# Substitutions at a nanobody's interface with a DUF302 protein

The target is a DUF302 domain-containing protein from an unclassified Mesorhizobium: MRDASDVSNGTAGVATWAGSHNGERAQVRTIVDTLATRKLPARWLSVSITEPVAVPGVFDMMMRPGSPTTFSNFDHLEHTLPKTAAFPDEAVLRTNRKGVVFPQEVIAAHAGIFAEGHAKELLITPKGVRIVWLLAQADRARYGVFRQAAFGDARLDPALIEKLLGAASSVRDAINQCERQAA

The starting nanobody, and first lead, is: QVQLQESGGGLVQAGGSLRLSCAASGSIFSSSNVGWYRQAPGKEREFVAGINSRGNTNYADSVKGRFTISRDNAKNTVYLQMNSLKPEDTAVYYCAVDPYYIDDTPLTDEGDVDYWGQGTQVTVSS

Structure prediction before any mutation:
Amino acid sequence: MRDASDVSNGTAGVATWAGSHNGERAQVRTIVDTLATRKLPARWLSVSITEPVAVPGVFDMMMRPGSPTTFSNFDHLEHTLPKTAAFPDEAVLRTNRKGVVFPQEVIAAHAGIFAEGHAKELLITPKGVRIVWLLAQADRARYGVFRQAAFGDARLDPALIEKLLGAASSVRDAINQCERQAA
Amino acid sequence: QVQLQESGGGLVQAGGSLRLSCAASGSIFSSSNVGWYRQAPGKEREFVAGINSRGNTNYADSVKGRFTISRDNAKNTVYLQMNSLKPEDTAVYYCAVDPYYIDDTPLTDEGDVDYWGQGTQVTVSS
């Protein structure tokens, strides 16, 4: 955990912190994703490294995409990328730019946390890297009976935040190293 | 590349209404954060309104309740409906696009804007 001025915002179930992580600008957000009936609400952790990344557009990997979310524009990205075997079977890759090439083998080599079932999204843009992680899902029994979200006593784990920020930084560094060598 | 063309500006009496449009070229509009900024003579450019690809909006306090941002992804167009106009709304209005967002908050930081329109003049006479 690093020293930074906290920017806490509880509006609409979102809390935001912005600061630095090992010399890189970083953001941590918690998001309560409350959808209309028939879906269990979820609490997500979103971490970002907001430093330049040498990619030609938006690269968005979503694990098991199916239901809409309130945290991601994945469904609005118009182009599905072909996926190499380096990515998990459950991943779907999208971009906003037809015909552009991303360093997929480099990205996959540095995204090992996506073998874990809580990892949901890896977003890479020229402005940074964001990882979204499932913190908690509403209790089915309580939500079905009371029509309110209850997530148990899930707290933000500093070790988890550090792990995710490290993963985002590692992906960024690997991409930028790859592009410098290609030049 | 994204090219942006604003339209709908002009001269209007105080209390009147205008609707600004910004047409975008290129296929990246539907996934972008989009918004409007304005710059009055002698002032710094300021945020007016933003909308993300999912339709979530944000407004500057000075325009809340009077201005409405909307988008039509099929036409690659963002709109600003400006009602109850005041002389202090006089400014050049700029369309702003962030197609490479990392934060999905509607476009409230000028530093996140990657593409700007050329601007359209709005003049509100008393």
């Amino acid at each position: 955990m690093r020293d930074a001025s906290d920017v806490s915002n509880g509006t609409a179930g979102v809390a935001t912190w912005a600061g630095s992580h090992n010399g890189e600008r970083a953001q941590v957000r918690t998001i309560v994703d409350t959808l209309a009936t028939r879906k269990l609400p979820a609490r997500w952790l979103s971490v970002s490294i907001t430093e330049p990344v040498a990619v030609p557009g938006v690269f968005d990997m979503m694990m098991r995409p199916g239901s809409p979310t309130t945290f991601s524009n994945f469904d609005h990205l118009e182009h599905t990328l072909p996926k190499t075997a380096a990515f998990p079977d459950e991943a779907v890759l999208r971009t906003n730019r037809k015909g552009v090439v991303f360093p997929q083998e480099v990205i996959a080599a540095h995204a090992g946390i996506f073998a874990e079932g809580h990892a949901k999204e890896l977003l890479i843009t020229p402005k940074g890297v964001r990882i979204v992680w499932l913190l908690a899902q509403a209790d089915r029994a309580r939500y079905g009976v009371f029509r309110q979200a209850a997530f148990g006593d899930a707290r933000l784990d500093p070790a988890l935040i550090e792990k995710l920020l490290g993963a985002a930084s590692s992906v960024r560094d690997a991409i930028n190293q790859c592009e410098r060598q290609a030049a | 590349q994204v090219q942006l063309q604003e339209s709908g500006g002009g001269l209007v009496q105080a209390g009147g209404s205008l609707r600004l449009s910004c047409a975008a070229s290129g296929s990246i509009f539907s996934s972008s954060n989009v918004g409007w900024y304005r710059q009055a003579p002698g002032k710094e450019r300021e945020f007016v309104a933003g909308i993300n690809s999912r339709g979530n909006t944000n407004y500057a306090d000075s325009v809340k309740g009077r201005f409405t941002i909307s988008r039509d992804n099929a036409k690659n167009t963002v709109y600003l409906q400006m009602n109850s106009l005041k002389p202090e709304d006089t400014a050049v209005y700029y369309c702003a696009v962030d197609p490479y967002y990392i934060d999905d908050t509607p476009l409230t930081d000028e530093g996140d804007v990657d593409y700007w329109g050329q601007g359209t003049q709005v003049t509100v006479s008393s």

All structures and binding effects described here are computed, not measured. Numbering is sequential along each chain, without an antibody scheme, and residues are the binder's unless assigned to the target.

The site combines strands, loops and a short helical stretch. The nanobody's third binding loop, CDR3, lies against target residues 123–130 and reaches target Gln27 and Arg29. CDR1 and CDR2 gather around target Asn73, His76 and Glu78.

## Tyr101Thr and Asp114Ser

This design has threonine in place of Tyr101, which rests against target Asn73 and Leu123, and serine in place of Asp114, which pairs with target Lys127. Per the model, the substitutions probably impair recognition. The binder sits differently, with Thr101's backbone bonding to target Arg130. Lost aromatic packing or the missing salt bridge could be responsible.

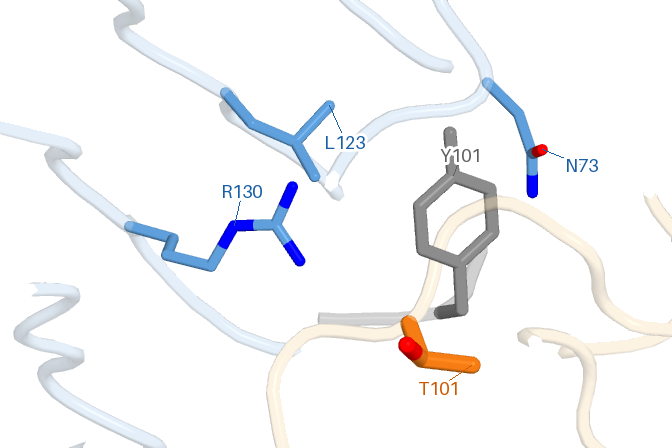
Tyr101Thr with target Asn73, Leu123 and Arg130, showing the old side chain in gray, the new in orange and target residues in blue. Here and below, any dashes link polar atoms that lie close in one sampled model; a bond that most other predictions lack is treated as absent in the text.

## Tyr101Trp and Ile102Val

Tryptophan in place of Tyr101 accompanies valine in place of Ile102, which nestles among target Thr50, Leu123 and residues 128–130. Their predicted effect is to reduce binding sharply. No reliable pose emerges, so contacts cannot explain the loss.

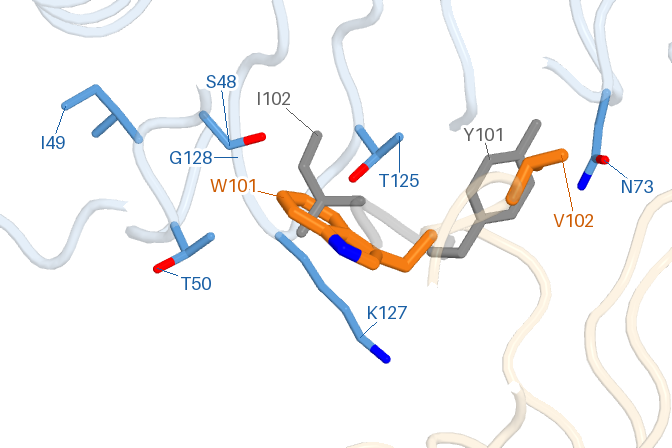
Ile102Val and Tyr101Trp laid onto the earlier pose, near target Thr50, Asn73 and Gly128.

## Ser53Tyr and Ile102Ser

Tyrosine stands in place of Ser53, a hydrogen-bond partner of target Asn73, and serine in place of the packed Ile102. This binder is expected to bind far less avidly than the current lead. Its placement is uncertain; crowding at 53 and lost hydrophobic surface at 102 are both plausible causes.

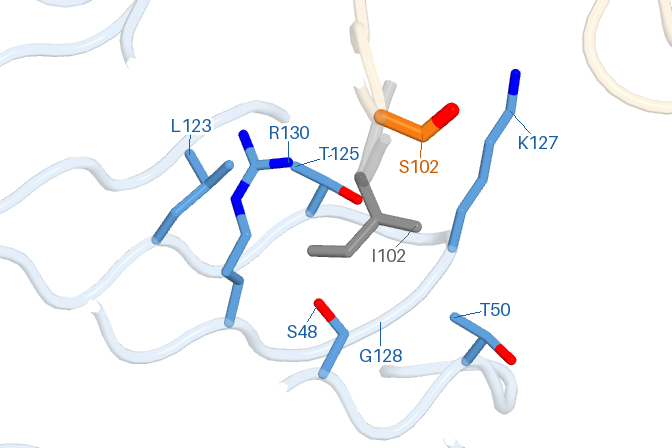
Ile102Ser with target Thr50, Leu123 and Arg130.

## Arg54Ile and Ile102Pro

Isoleucine takes the place of Arg54, which hydrogen-bonds to target Thr70, Ser72 and Asn73, and proline that of Ile102, whose backbone bonds to target Arg130. Predicted affinity falls. In a different pose, Ile54 makes only glancing contact and Pro102's backbone bonds to target Ser48. Proline lacks an amide hydrogen and may disrupt the original backbone pairing.

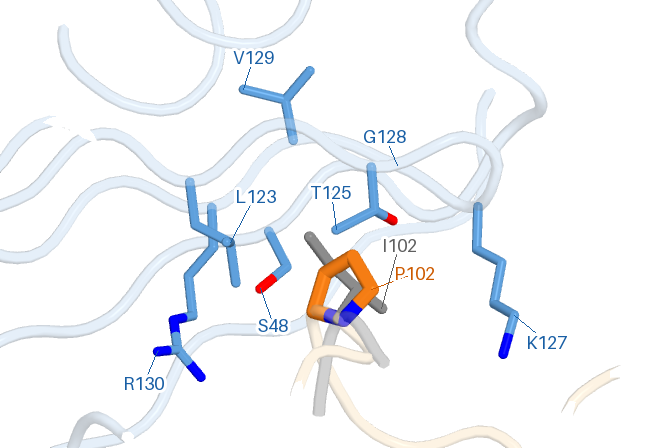
Ile102Pro with target Ser48, Lys127, Gly128 and Arg130.

## Pro99Ser and Asp114Tyr

Here serine is in place of Pro99, whose backbone bonds to target Asn96, and tyrosine in place of Asp114, partner to target Lys127. Were the binder to adopt both, the computed result would be a large loss of binding. No dependable pose is found, perhaps because loop rigidity and a charge pair disappear together.

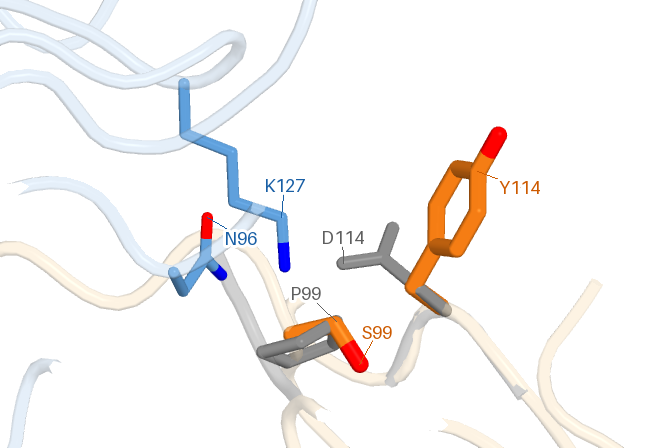
Asp114Tyr and Pro99Ser laid onto the earlier pose, with target Asn96 and Lys127.

## Ser27Lys, Tyr101Gln, Ile102Trp and Asp103Trp

Lysine in place of the peripheral Ser27 joins glutamine in place of Tyr101 and tryptophans in place of Ile102 and Asp103, the last paired with target Arg29. Modelled binding is far below the current lead's. The binder finds no convincing position; adjacent indole rings may be too bulky here.

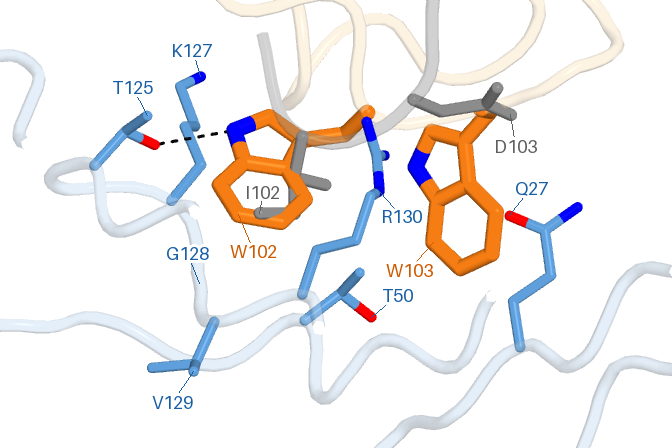
Ile102Trp and Asp103Trp with target Gln27, Thr50 and Arg130.

## Asp98Gly and Val113Ile

This design puts glycine in place of Asp98, salt-bridged to target Lys127, and isoleucine in place of Val113, which grazes that lysine. According to the model, recognition probably suffers greatly. The pose is unresolved, though losing the carboxylate and loosening the backbone are reasonable suspects.

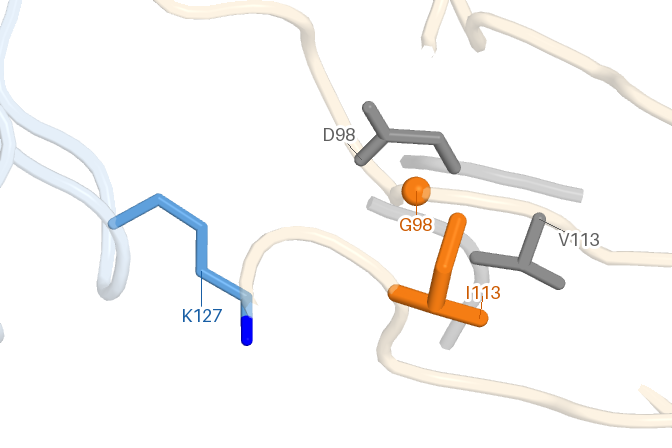
Asp98Gly and Val113Ile with target Lys127.

## Asp103Tyr and Thr105Glu

Tyrosine stands in place of Asp103, which engages target Gln27 and Arg29, and glutamate in place of Thr105, which has no lasting contact. The predicted effect is to boost binding, and this design becomes the current lead.

Tyr103 lies against target Gln27, Arg29, Ser48 and Arg130 and hydrogen-bonds to that serine, while Glu105 takes over the salt bridge to target Arg29. The substitutions appear complementary: a ring covers the strand surface while the charge pairing survives.

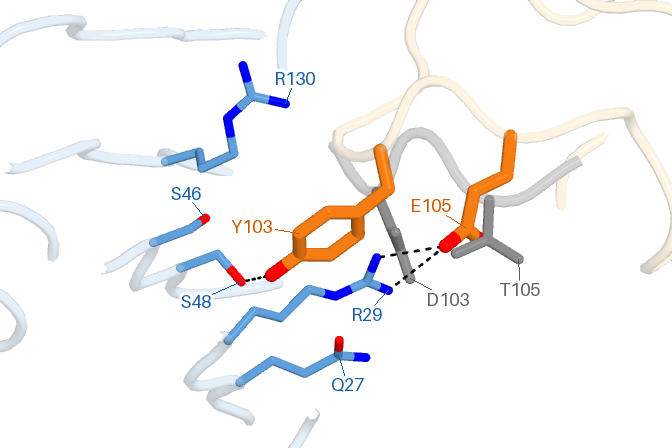
Asp103Tyr and Thr105Glu with target Gln27, Arg29, Ser48 and Arg130.

## Ser30Arg and Ser53Thr

Arginine takes the place of Ser30, hydrogen-bonded to target Glu78, and threonine that of Ser53, bonded to target Asn73. By prediction, this binder should bind more avidly than the current lead, which it replaces.

Arg30 forms a salt bridge with target Glu78, Thr53 keeps its hydrogen bond, and Tyr103 gains one to target Ser46. Charge complementarity may help, although neither substitution is tested alone.

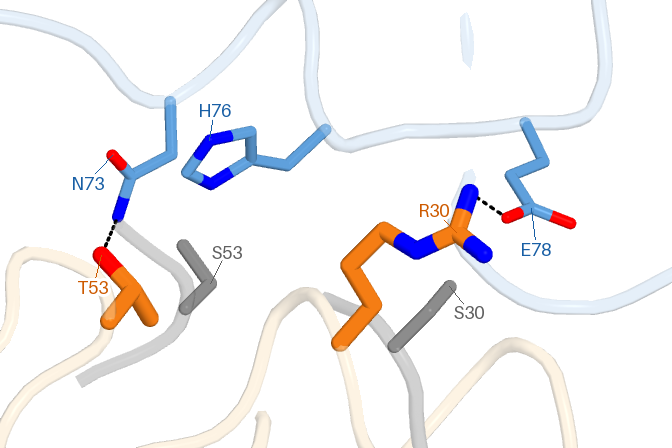
Ser53Thr and Ser30Arg with target Asn73, His76 and Glu78.

## Arg30Ser, Arg54Asn, Tyr101Pro and Tyr103Asp

Serine returns in place of the salt-bridged Arg30 and aspartate in place of the strand-covering Tyr103. Asparagine replaces Arg54 and proline Tyr101, both partners of target Asn73. The variant loses predicted affinity. The binder reorients, and Asp103 pairs with target Lys127, suggesting that too few anchors remain for the previous pose.

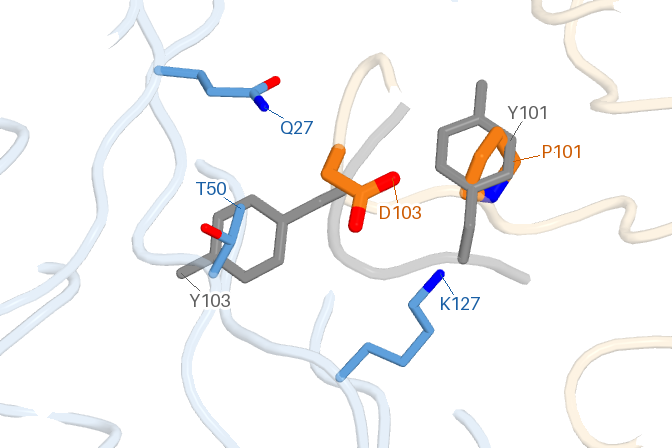
Tyr103Asp and Tyr101Pro with target Gln27, Thr50 and Lys127, the old binder laid onto the new pose.

## Tyr100Leu and Tyr101Ile

Leucine is in place of Tyr100, which contacts target Gly57, Val58 and residues 125–127, and isoleucine in place of Tyr101, bonded to target Asn73. Adopting both would weaken predicted binding. Leu100 preserves most contacts, but Ile101 has no hydroxyl to offer, and Arg30's salt bridge also disappears. These polar losses may explain the decline.

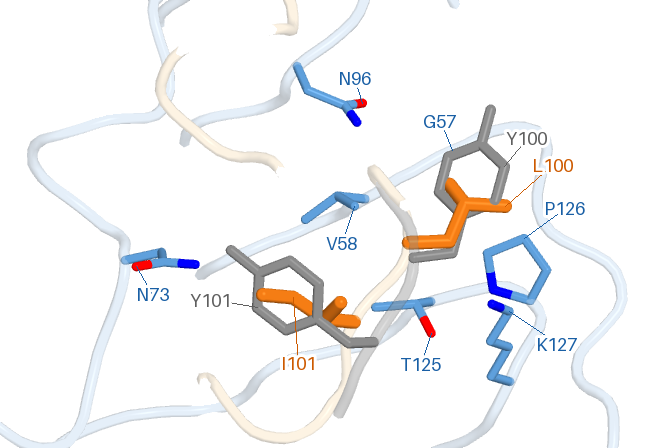
Tyr100Leu and Tyr101Ile with target Gly57, Val58, Asn73 and Pro126.

## Arg54Trp and Tyr100Gly

Tryptophan in place of Arg54, which bonds to the target backbone at Thr69 and Ser72, accompanies glycine in place of the well-packed Tyr100. Computed binding drops steeply against the current lead. Without a trustworthy pose, added bulk and lost packing remain only candidate causes.

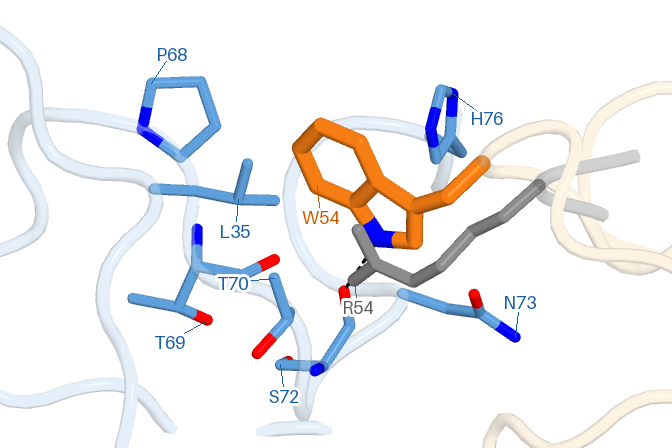
Arg54Trp with target Thr69, Ser72, Asn73 and His76.

## Arg54Trp and Pro99Asp

Tryptophan in place of Arg54 now comes with aspartate in place of Pro99, which brushes target Val58 and Asn96. Per the model, the pair probably impairs recognition severely. Trp54 only skims target Pro68, Thr69, Thr70 and Ser72, while Asp99 pairs with target Arg97. That new salt bridge apparently cannot offset an ill-fitting ring or a looser CDR3.

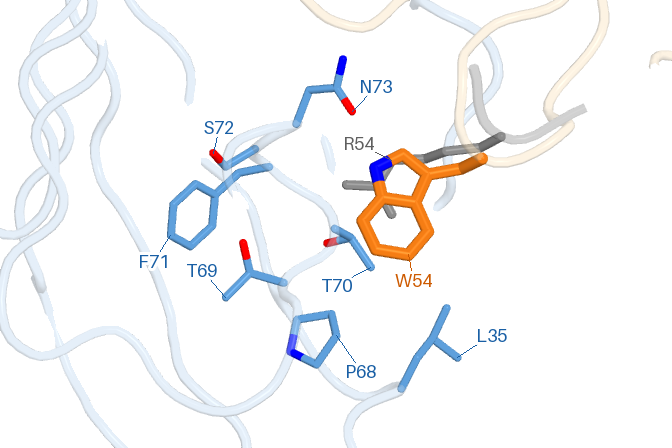
Arg54Trp with target Pro68, Thr69, Thr70 and Ser72.

## Asp104Thr and Tyr115Trp

Threonine stands in place of Asp104, hydrogen-bonded to target Asn73, and tryptophan in place of Tyr115, which lacks stable contact. The expected effect is reduced binding. Trp115 stays unengaged, Thr104 rests on target Ser72, and both positions 104 and 54 lose their bonds to target Asn73, a plausible cause.

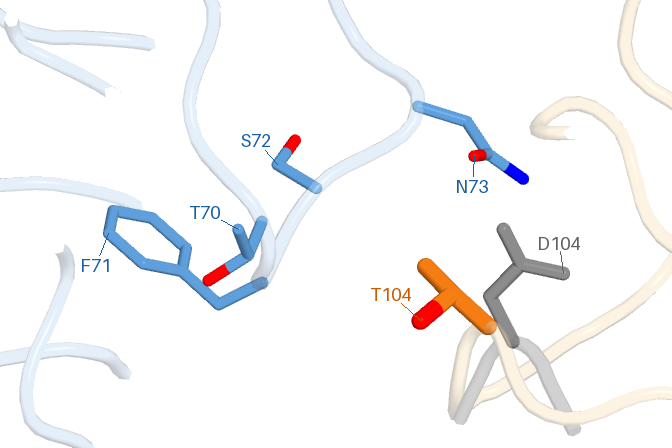
Asp104Thr with target Ser72 and Asn73.

## Tyr103Gly and Asp112Phe

Glycine takes the place of the strand-covering Tyr103, and phenylalanine that of Asp112, whose backbone bonds to target Lys127. This binder is predicted to bind much less avidly than the current lead. The pose changes; Phe112 keeps the bond and adds packing, but Gly103 hardly reaches the target. The missing tyrosine ring may outweigh the added phenyl.

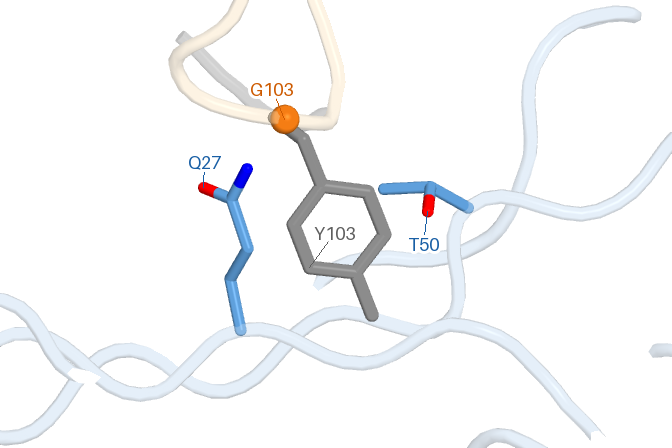
Tyr103Gly with target Gln27 and Thr50, the old binder laid onto the new pose.

## Ile28Ser, Asn33Leu, Arg54Asn and Asp104Asn

This design has serine in place of Ile28, which grazes target Asn96 and Arg97, leucine in place of the unengaged Asn33, and asparagines in place of Arg54 and Asp104, both bonded to target Asn73. Predicted affinity rises, and all four substitutions pass into the current lead.

Asn104 retains its hydrogen bond, while Arg30 now bonds to the backbone of target His76 and lies against target Glu78. Ser28, Leu33 and Asn54 touch little or nothing. Arg54's bonds thus seem dispensable here, but the contacts do not clearly explain the gain.

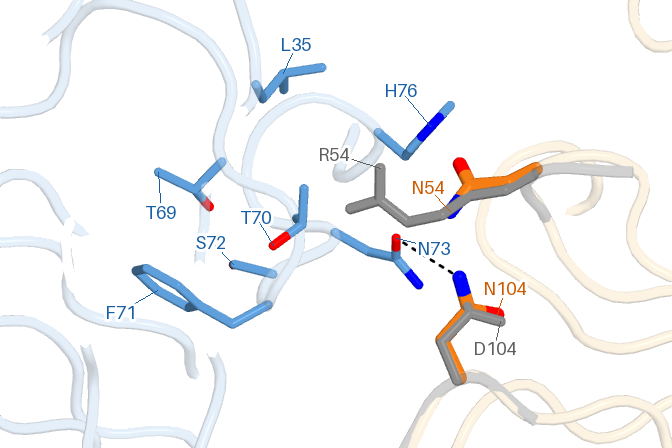
Arg54Asn and Asp104Asn with target Thr69, Ser72, Asn73 and His76.

## Ser28Thr, Arg30Ser, Leu33Pro and Tyr103Gly

Threonine in place of Ser28 and proline in place of Leu33 alter positions with little or no contact. Serine replaces Arg30, beside target His76 and Glu78, and glycine replaces Tyr103 on the strands. Modelled binding is far down on the current lead. The pose shifts, Ser30 disengages, Gly103 retains only faint contact, and Tyr101 loses its bond to target Asn73. Removing two anchors probably contributes.

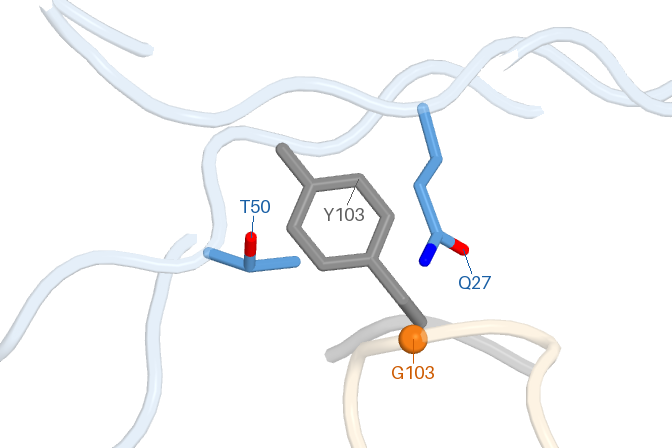
Tyr103Gly beside target Gln27 and Thr50, with the old binder superposed on the new pose.

## What the target asks of a binder

The best design overall, predicted to bind far better than the start, carries Ile28Ser, Ser30Arg, Asn33Leu, Ser53Thr, Arg54Asn, Asp103Tyr, Asp104Asn and Thr105Glu: QVQLQESGGGLVQAGGSLRLSCAASGSSFRSSLVGWYRQAPGKEREFVAGINTNGNTNYADSVKGRFTISRDNAKNTVYLQMNSLKPEDTAVYYCAVDPYYIYNEPLTDEGDVDYWGQGTQVTVSS

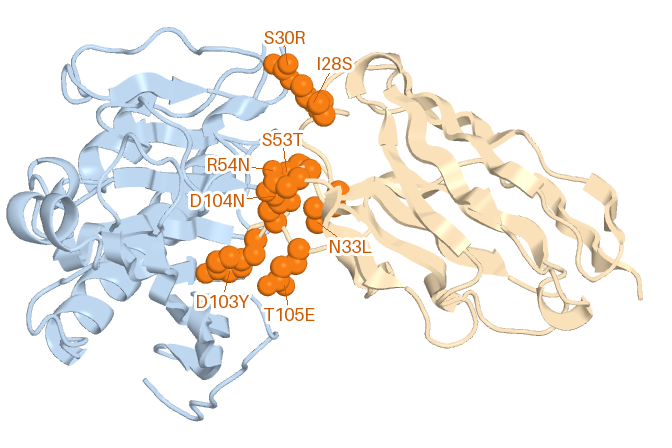
The final complex, with the target pale blue, the binder pale orange and side chains that differ from the start as orange spheres.

The predictions favor an interface carried by CDR3. Tyr100 and the hydrophobic Ile102 combine packing with backbone bonds to target Thr125 and Arg130. Tyrosine at 103 covers the strands, glutamate at 105 meets target Arg29, and acidic residues at 98 and 114 pair with target Lys127. Hydrogen-bonding side chains at 53, 101 and 104 suit target Asn73, as arginine at 30 suits target His76 and Glu78.

They disfavor designs that replace Pro99, Tyr100, Tyr101 or Ile102, strip the ring from 103, or put large aromatics at 53 or 54. Because every design changes several residues, each of these preferences is an inference from combinations.